Designing a nanobody against a Pyrobaculum aerophilum protein

A surface that mixes greasy and charged side chains poses a chemical problem: a binder must cover the hydrocarbon without stranding polar groups away from water. The target here, a conjectural transcriptional regulator from Pyrobaculum aerophilum, offers such a mixture on its helices and a neighboring loop.

Target sequence, possibly a single domain: MISDVLDRLLRAYRHMLIEKAVSMGLTELQLSALLAAAEGVNTVVKLADRLMVAQPTATDTLLALEKKGFITRHRVGKTTVIKLTEKGVKPSRR

Starting nanobody: EVQLVESGGGLVQTGDSLRLSCAASGSIFSLNALAWFRQAPGKQRELVARVSSRGSTKYADFAKVRFTISRDTAKQTVYLQMSSLRPEDTAVYYCAVSIFYHAYWGQGTQVTVSS

Structure prediction before any mutation:
């Protein structure tokens, strides 16, 4: 009973995330990466851990976001750091 | 509260097989991707295998031949079957779940492969 309600709420929330990603021209993973970056998760290694993916997958996701104008990538020493663009901060605006 | 309980680790010999288990609650298990990661001494944590809520799998290159991730819906458990183990597989193995694209980690189970 309670688990059935929670299951339905989780499914509904995931559906909303999918719809938001589509409206922005993003995959679920790409939207999730953008949201993590907005929270300060700003390196490939941290992002891979946060999203539960391999580091090459995190890198490809960030490249796609950069190509679409949501982020920029900057080399700081040995580390690539991610910063949001204006589009990435306010993605619902046209 | 997210609760992930790993088991099955231990000390084994080169060439042995070992099955790791991770129990998760029903809604966590049924709706979310589950994965195994490992962290060897002095290395960054790395993905071993992932299984989506729909059953699709992804493996790291080192795991593609020797390791198999699987789900058991009846027991709400994800497994990592490891075969042909080598000393370089020595690591703490972590179960993880992605909830709303945020990873939550178990405590880890030690696997040690002696030569």
């Amino acid at each position: 009973m309670i688990s059935d309600v929670l299951d339905r709420l989780l499914r509904a929330y995931r559906h909303m995330l999918i719809e938001k990603a589509v409206s922005m021209g993003l995959t679920e993973l790409q939207l999730s990466a953008l949201l993590a970056a907005a929270e300060g998760v700003n390196t490939v290694v941290k992002l891979a851990d946060r999203l539960m993916v391999a580091q090459p997958t995190a890198t490809d996701t960030l490249l796609a976001l950069e190509k679409k104008g949501f982020i920029t990538r900057h080399r700081v020493g040995k580390t690539t750091v991610i910063k949001l663009t204006e589009k990435g901060v306010k993605p619902s605006r046209r | 509260e997210v609760q992930l309980v790993e088991s099955g680790g231990g000390l084994v010999q080169t060439g042995d097989s070992l099955r790791l288990s991770c129990a998760a609650s029903g809604s966590i298990f049924s709706l979310n991707a589950l994965a195994w990661f490992r962290q060897a001494p002095g290395k960054q944590r790395e993905l071993v295998a992932r299984v989506s809520s729909r059953g699709s799998t992804k493996y790291a290159d080192f795991a593609k031949v020797r390791f198999t991730i699987s789900r058991d819906t009846a027991k709400q458990t994800v497994y990592l079957q490891m075969s042909s183990l080598r000393p370089e597989d020595t690591a703490v193995y972590y179960c993880a779940v992605s909830i709303f694209y945020h990873a939550y980690w178990g405590q880890g189970t030690q696997v040690t492969v002696s030569s």

All structures and outcomes here are computed predictions, and none reflects a measured affinity. Residues are numbered sequentially along each chain, without an antibody numbering scheme. Each variant is built on, and compared with, the best design so far, called the parent sequence. Swaps always refer to the binder.

1. Problem: Binder L31, in CDR1, rests against target D7 and L10. What does L31E do? Solution: The variant ranks worse and is dropped. The model cannot place it reliably, but glutamate plausibly gives up a greasy contact with L10 while bringing negative charge near D7.

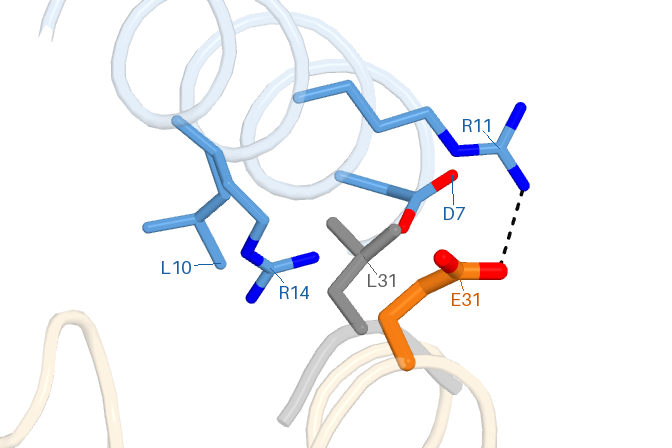
L31E is shown with target D7, L10, R11 and R14, with the old side chain gray, the new one orange and target residues blue. In every panel, a dashed line is a polar contact in that particular model; the text goes by what most predictions agree on, which may be fewer bonds.

2. Problem: Binder K58, in CDR2, only grazes target T57. How does K58A fare? Solution: It is less likely to bind, by the model, so lysine stays. No dependable pose emerges, and so faint an original contact does not explain the loss.

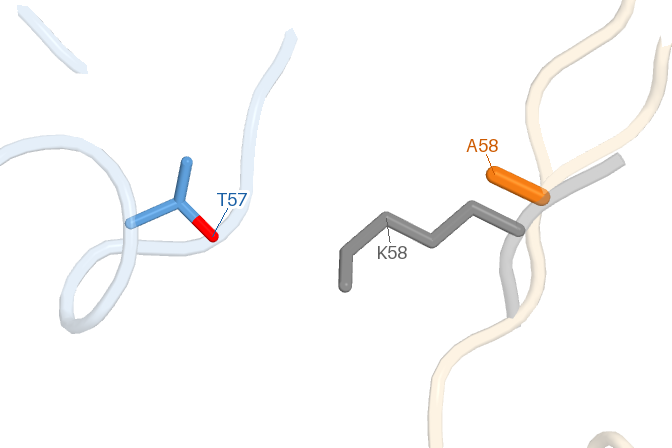
K58A is shown with target T57.

3. Problem: Binder A35, in CDR1, sits against target M52. What follows from A35W? Solution: The predicted loss is large, with no trustworthy pose, and alanine stays. Binder F37, R50, A96, S98 and A103 also surround that methionine, so there is probably no room for an indole ring.

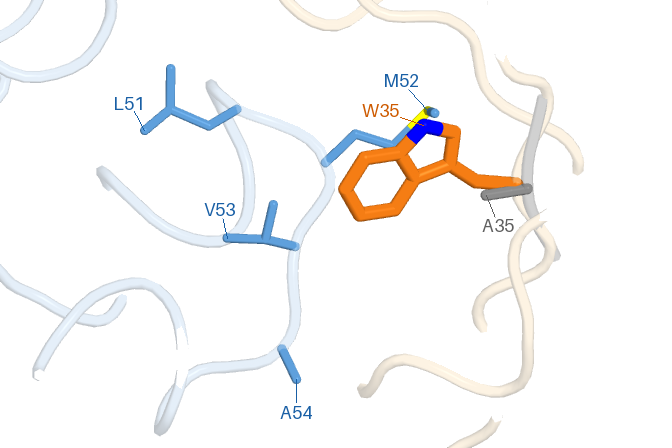
A35W, laid onto the earlier design's pose, is shown with target L51, M52, V53 and A54.

4. Problem: Binder F100, in CDR3, lies on target L10 and Y13. What is the effect of F100L? Solution: This variant ranks better and becomes the parent sequence. Leucine touches the same residues, while a hydrogen bond from binder Q44 to target Q55 disappears. A smaller, flexible hydrocarbon may fit this helix face more easily, though the contacts alone do not explain the gain.

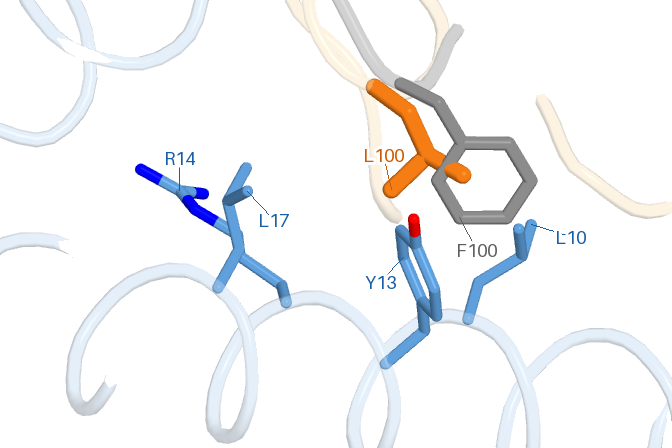
F100L is shown with target L10, Y13, R14 and L17.

5. Problem: In CDR1, binder S27 brushes target S3, L6 and D7, while binder S30 has no lasting contact. How do S27L and S30K fare together? Solution: The pair is predicted to be very harmful and is discarded. No reliable pose results. Larger side chains might disturb the loop, but neither swap can be singled out.

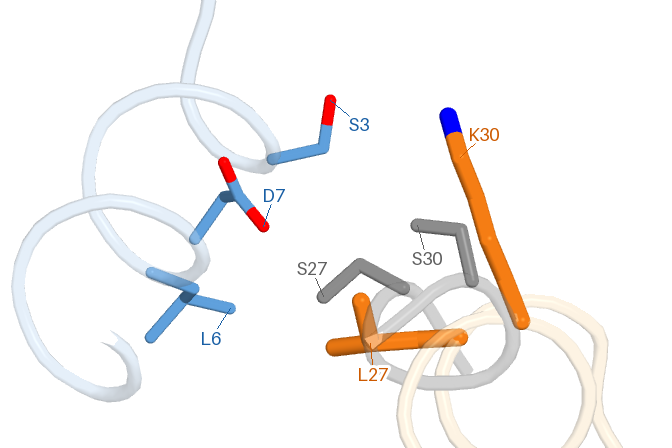
S27L and S30K are shown with target S3, L6 and D7.

6. Problem: Binder S52, in CDR2, makes no consistent contact with the target. What happens with S52D? Solution: The model ranks it worse, and serine stays. Aspartate finds no steady partner either, so the contacts leave this result unexplained.

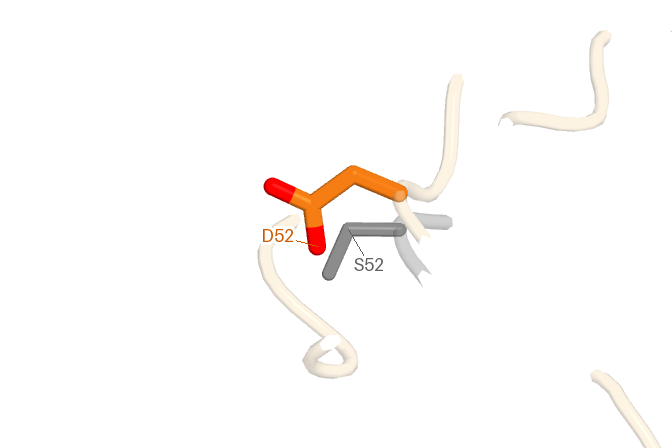
S52D is shown with no target residue close enough to draw.

7. Problem: Binder A103, in CDR3, touches target M52 and forms a backbone-to-backbone hydrogen bond with target R50. Binder S27 skims target S3, L6 and D7. What comes of S27R with A103K? Solution: The variant is far less likely to bind, by the model, and is set aside. Its placement is uncertain. Lysine could crowd M52 or repel target R50, but S27R may contribute too.

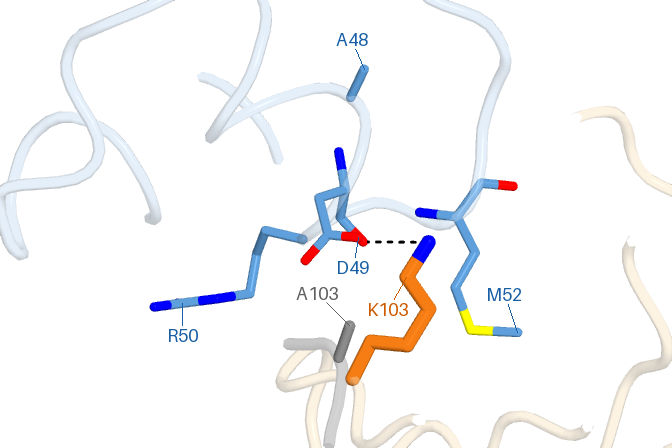
A103K is shown with target A48, D49, R50 and M52.

8. Problem: Binder R50, in CDR2, lies against target M52 and hydrogen-bonds to its backbone. Binder Y101, in CDR3, contacts target L17, E28, L29 and S32, with a hydrogen bond to E28. How does R50K with Y101N rank? Solution: It ranks far worse, leaving the parent sequence unchanged. There is no convincing pose. Asparagine seems too short to replace tyrosine's contacts, although this pair cannot separate the swaps.

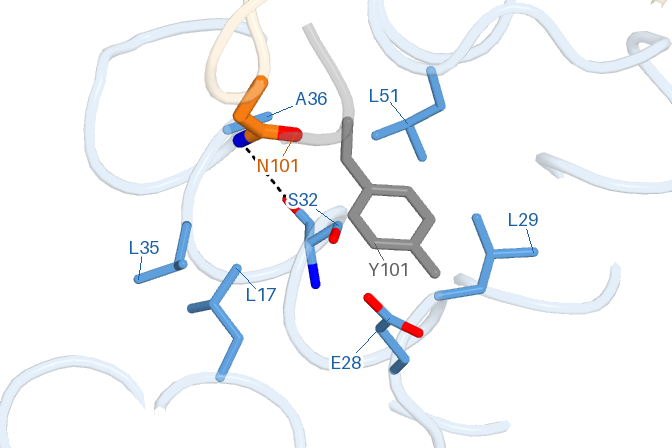
Y101N is shown with target L17, E28, L29, S32, L35, A36 and L51.

9. Problem: Binder L34, in CDR1, has only marginal contact with target M52, and binder Y101 bonds to target E28. What do L34R and Y101D do? Solution: They bring a large predicted loss, without a settled pose, and are dropped. Aspartate may repel E28, and arginine may upset a position that usually faces a nanobody's core. Either could be responsible.

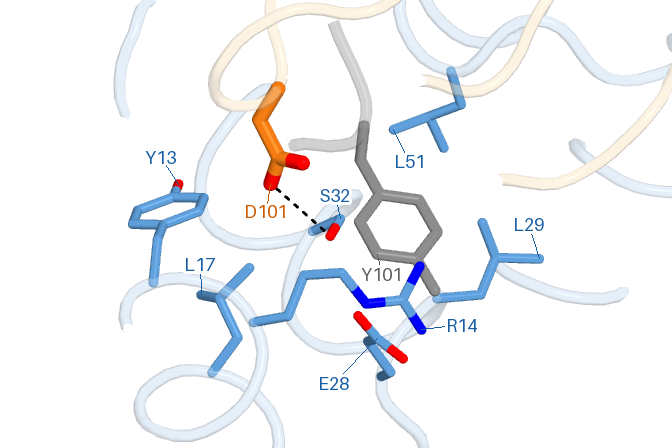
Y101D is shown with target Y13, R14, L17, E28, L29, S32 and L51.

10. Problem: In the parent sequence, binder L31 leans on target D7, and binder Y101 spans target L17, E28, L29 and S32. What is expected of L31F with Y101S? Solution: This combination ranks much worse and is not kept. The model finds no secure placement. Serine retains a hydroxyl but probably lacks the reach to use it, while phenylalanine's share of the loss is unknown.

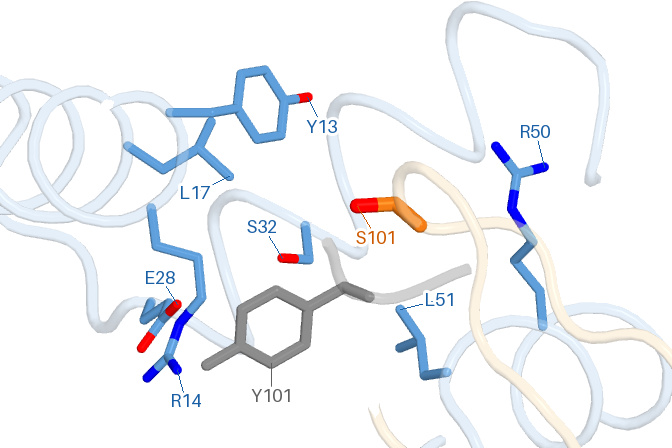
Y101S is shown with target Y13, R14, L17, E28, S32, R50 and L51.

11. Problem: Binder L100 covers target L10 and Y13, next to binder Y101 with its bond to target E28. What if L100F and Y101L reverse the aliphatic and aromatic order? Solution: The predicted loss is large, no reliable pose remains, and both swaps are discarded. L100F undoes an earlier gain, but phenylalanine allowed a pose in the starting design. That casts suspicion on leucine at 101, whose side chain cannot hydrogen-bond.

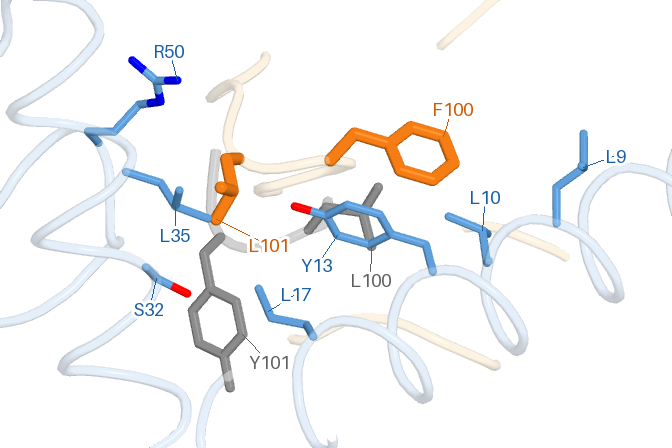
Y101L and L100F are shown with target L9, L10, Y13, L17, S32, L35 and R50.

12. Problem: Binder A35 meets target M52, and binder L100 meets target L10 and Y13. How do A35N and L100I perform? Solution: Together they are predicted to be very harmful, so neither carries forward. The pose is unresolved. Asparagine adds bulk and polarity beside methionine, and isoleucine branches closer to the backbone, so either might spoil the fit.

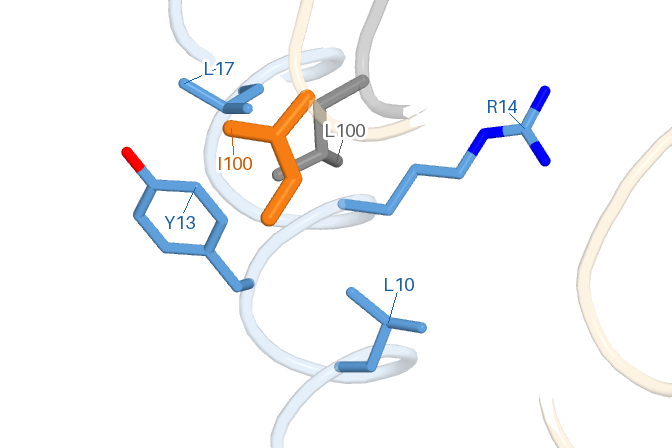
L100I is shown with target L10, Y13, R14 and L17.

13. Problem: Binder S30 has no regular target partner, while binder Y101 lies among target L17, E28, L29 and S32. What results from S30Y with Y101N? Solution: Binding is far less likely, by the model, and the variant is dropped without a credible pose. Y101N has now accompanied a large loss with different partners, which suggests, without isolating it, that losing tyrosine is costly.

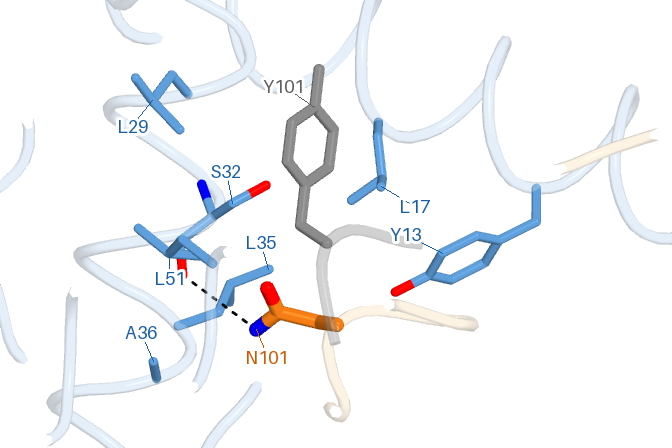
Y101N is shown with target Y13, L17, L29, S32, L35, A36 and L51.

14. Problem: Binder F29, in CDR1, has no sustained target contact, and binder R50 touches target M52 and bonds to its backbone. What do F29N and R50K do? Solution: They give a predicted gain and form the new parent sequence. N29 lightly touches target D7 and L10, while K50 preserves arginine's interactions with M52. The credit cannot be divided, but lysine's compatibility here points further toward Y101N as the trouble in variant 8.

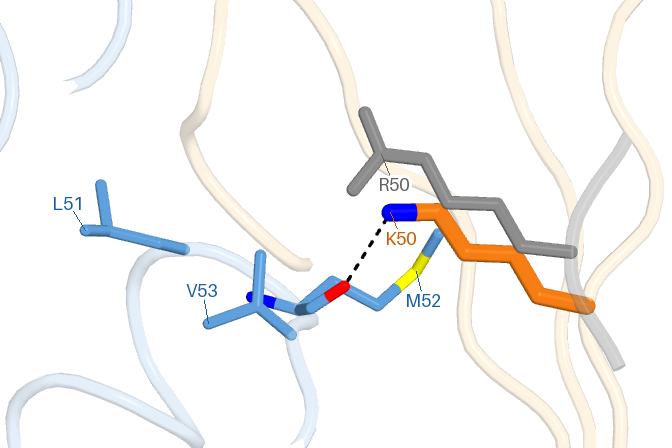
R50K is shown with target L51, M52 and V53.

15. Problem: Binder L34 grazes target M52, while binder K50 rests on it and bonds to its backbone. How does L34G with K50R compare? Solution: It ranks far worse, has no dependable pose and is discarded. Arginine served at 50 in earlier parent sequences, so glycine is the likelier cause, perhaps by removing support within the nanobody.

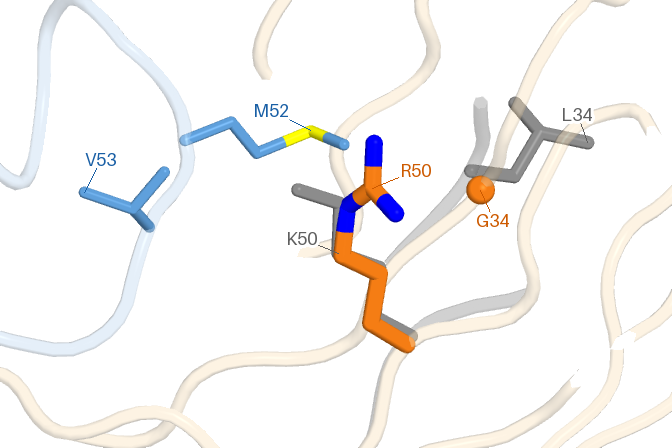
K50R and L34G, laid onto the earlier design's pose, are shown with target M52 and V53.

16. Problem: Binder A33 and L34, both in CDR1, sit at the fringe of target M52. What is the outcome of A33D with L34F? Solution: The pair is predicted to be helpful and enters the parent sequence. Both new residues still only brush M52, but binder framework residue F37 gains contact with target V53. A subtle repacking may be responsible, with neither swap individually credited.

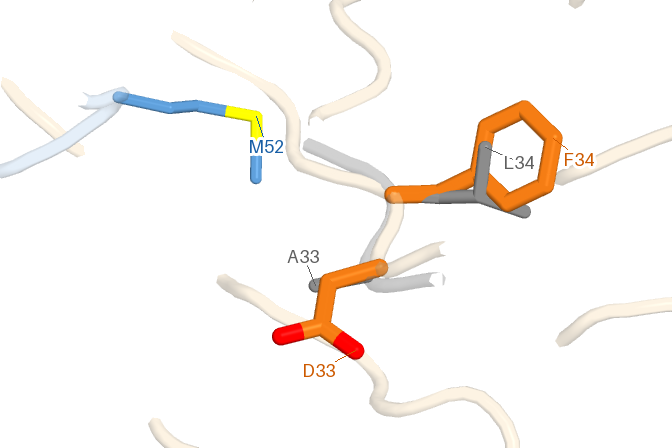
A33D and L34F are shown with target M52.

17. Problem: Binder Y101 still contacts target L17, E28, L29 and S32 and hydrogen-bonds to E28. What does Y101I do? Solution: The variant ranks far worse, with no reliable pose, and tyrosine stays. This lone swap ties the loss to position 101. Since leucine, asparagine, aspartate and serine also appear only in much worse variants, the site probably needs tyrosine's long ring, its hydroxyl, or both.

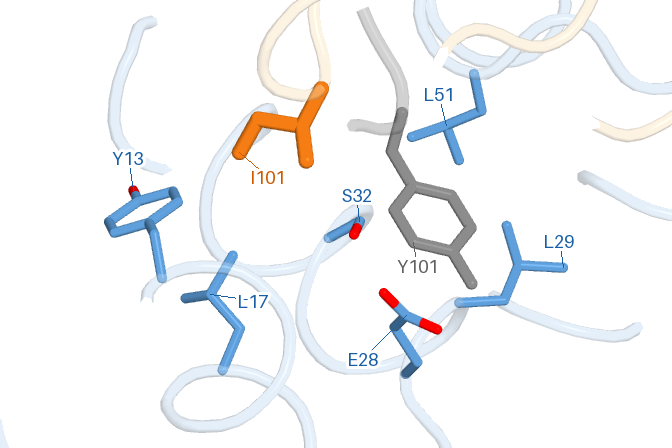
Y101I is shown with target Y13, L17, E28, L29, S32 and L51.

The best design overall is variant 16, carrying F29N, A33D, L34F, R50K and F100L. It ranks far better than the start, although confidence in its predicted interface is only moderate.

Final nanobody: EVQLVESGGGLVQTGDSLRLSCAASGSINSLNDFAWFRQAPGKQRELVAKVSSRGSTKYADFAKVRFTISRDTAKQTVYLQMSSLRPEDTAVYYCAVSILYHAYWGQGTQVTVSS

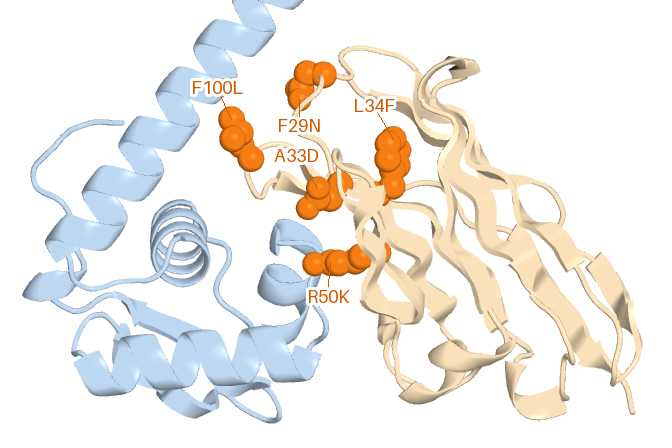
The final complex is shown with the target pale blue, the binder pale orange and side chains that differ from the start as orange spheres.

The predictions favor a binder that cradles target M52. Binder A35, F37, K50, A96, S98 and A103 surround it, with small side chains at 35 and 103, and lysine or arginine at 50 to bond to its backbone. Alongside, binder A103 pairs its backbone with that of target R50, which binder H102 also touches. The framework adds polar contacts: binder R45 forms a salt bridge with target D49, W105 bonds to the D49 backbone, and Q44 again bonds to target Q55.

On the helices, the model favors tyrosine at binder 101, reaching target L17, E28, L29 and S32, and leucine over phenylalanine at 100, against target L10, Y13 and R14. In the final CDR1, N29 and L31 cover target L10, while S30 hydrogen-bonds to target D7 and R11. A large hydrophobic residue appears to suit binder 34, though that evidence comes only from paired swaps.

The predictions argue against replacing binder Y101, adding bulk at 35, placing acidic residues at 31 or 52, or trimming K58 to alanine. Those last two positions show that a residue with little or no target contact is not necessarily free to change.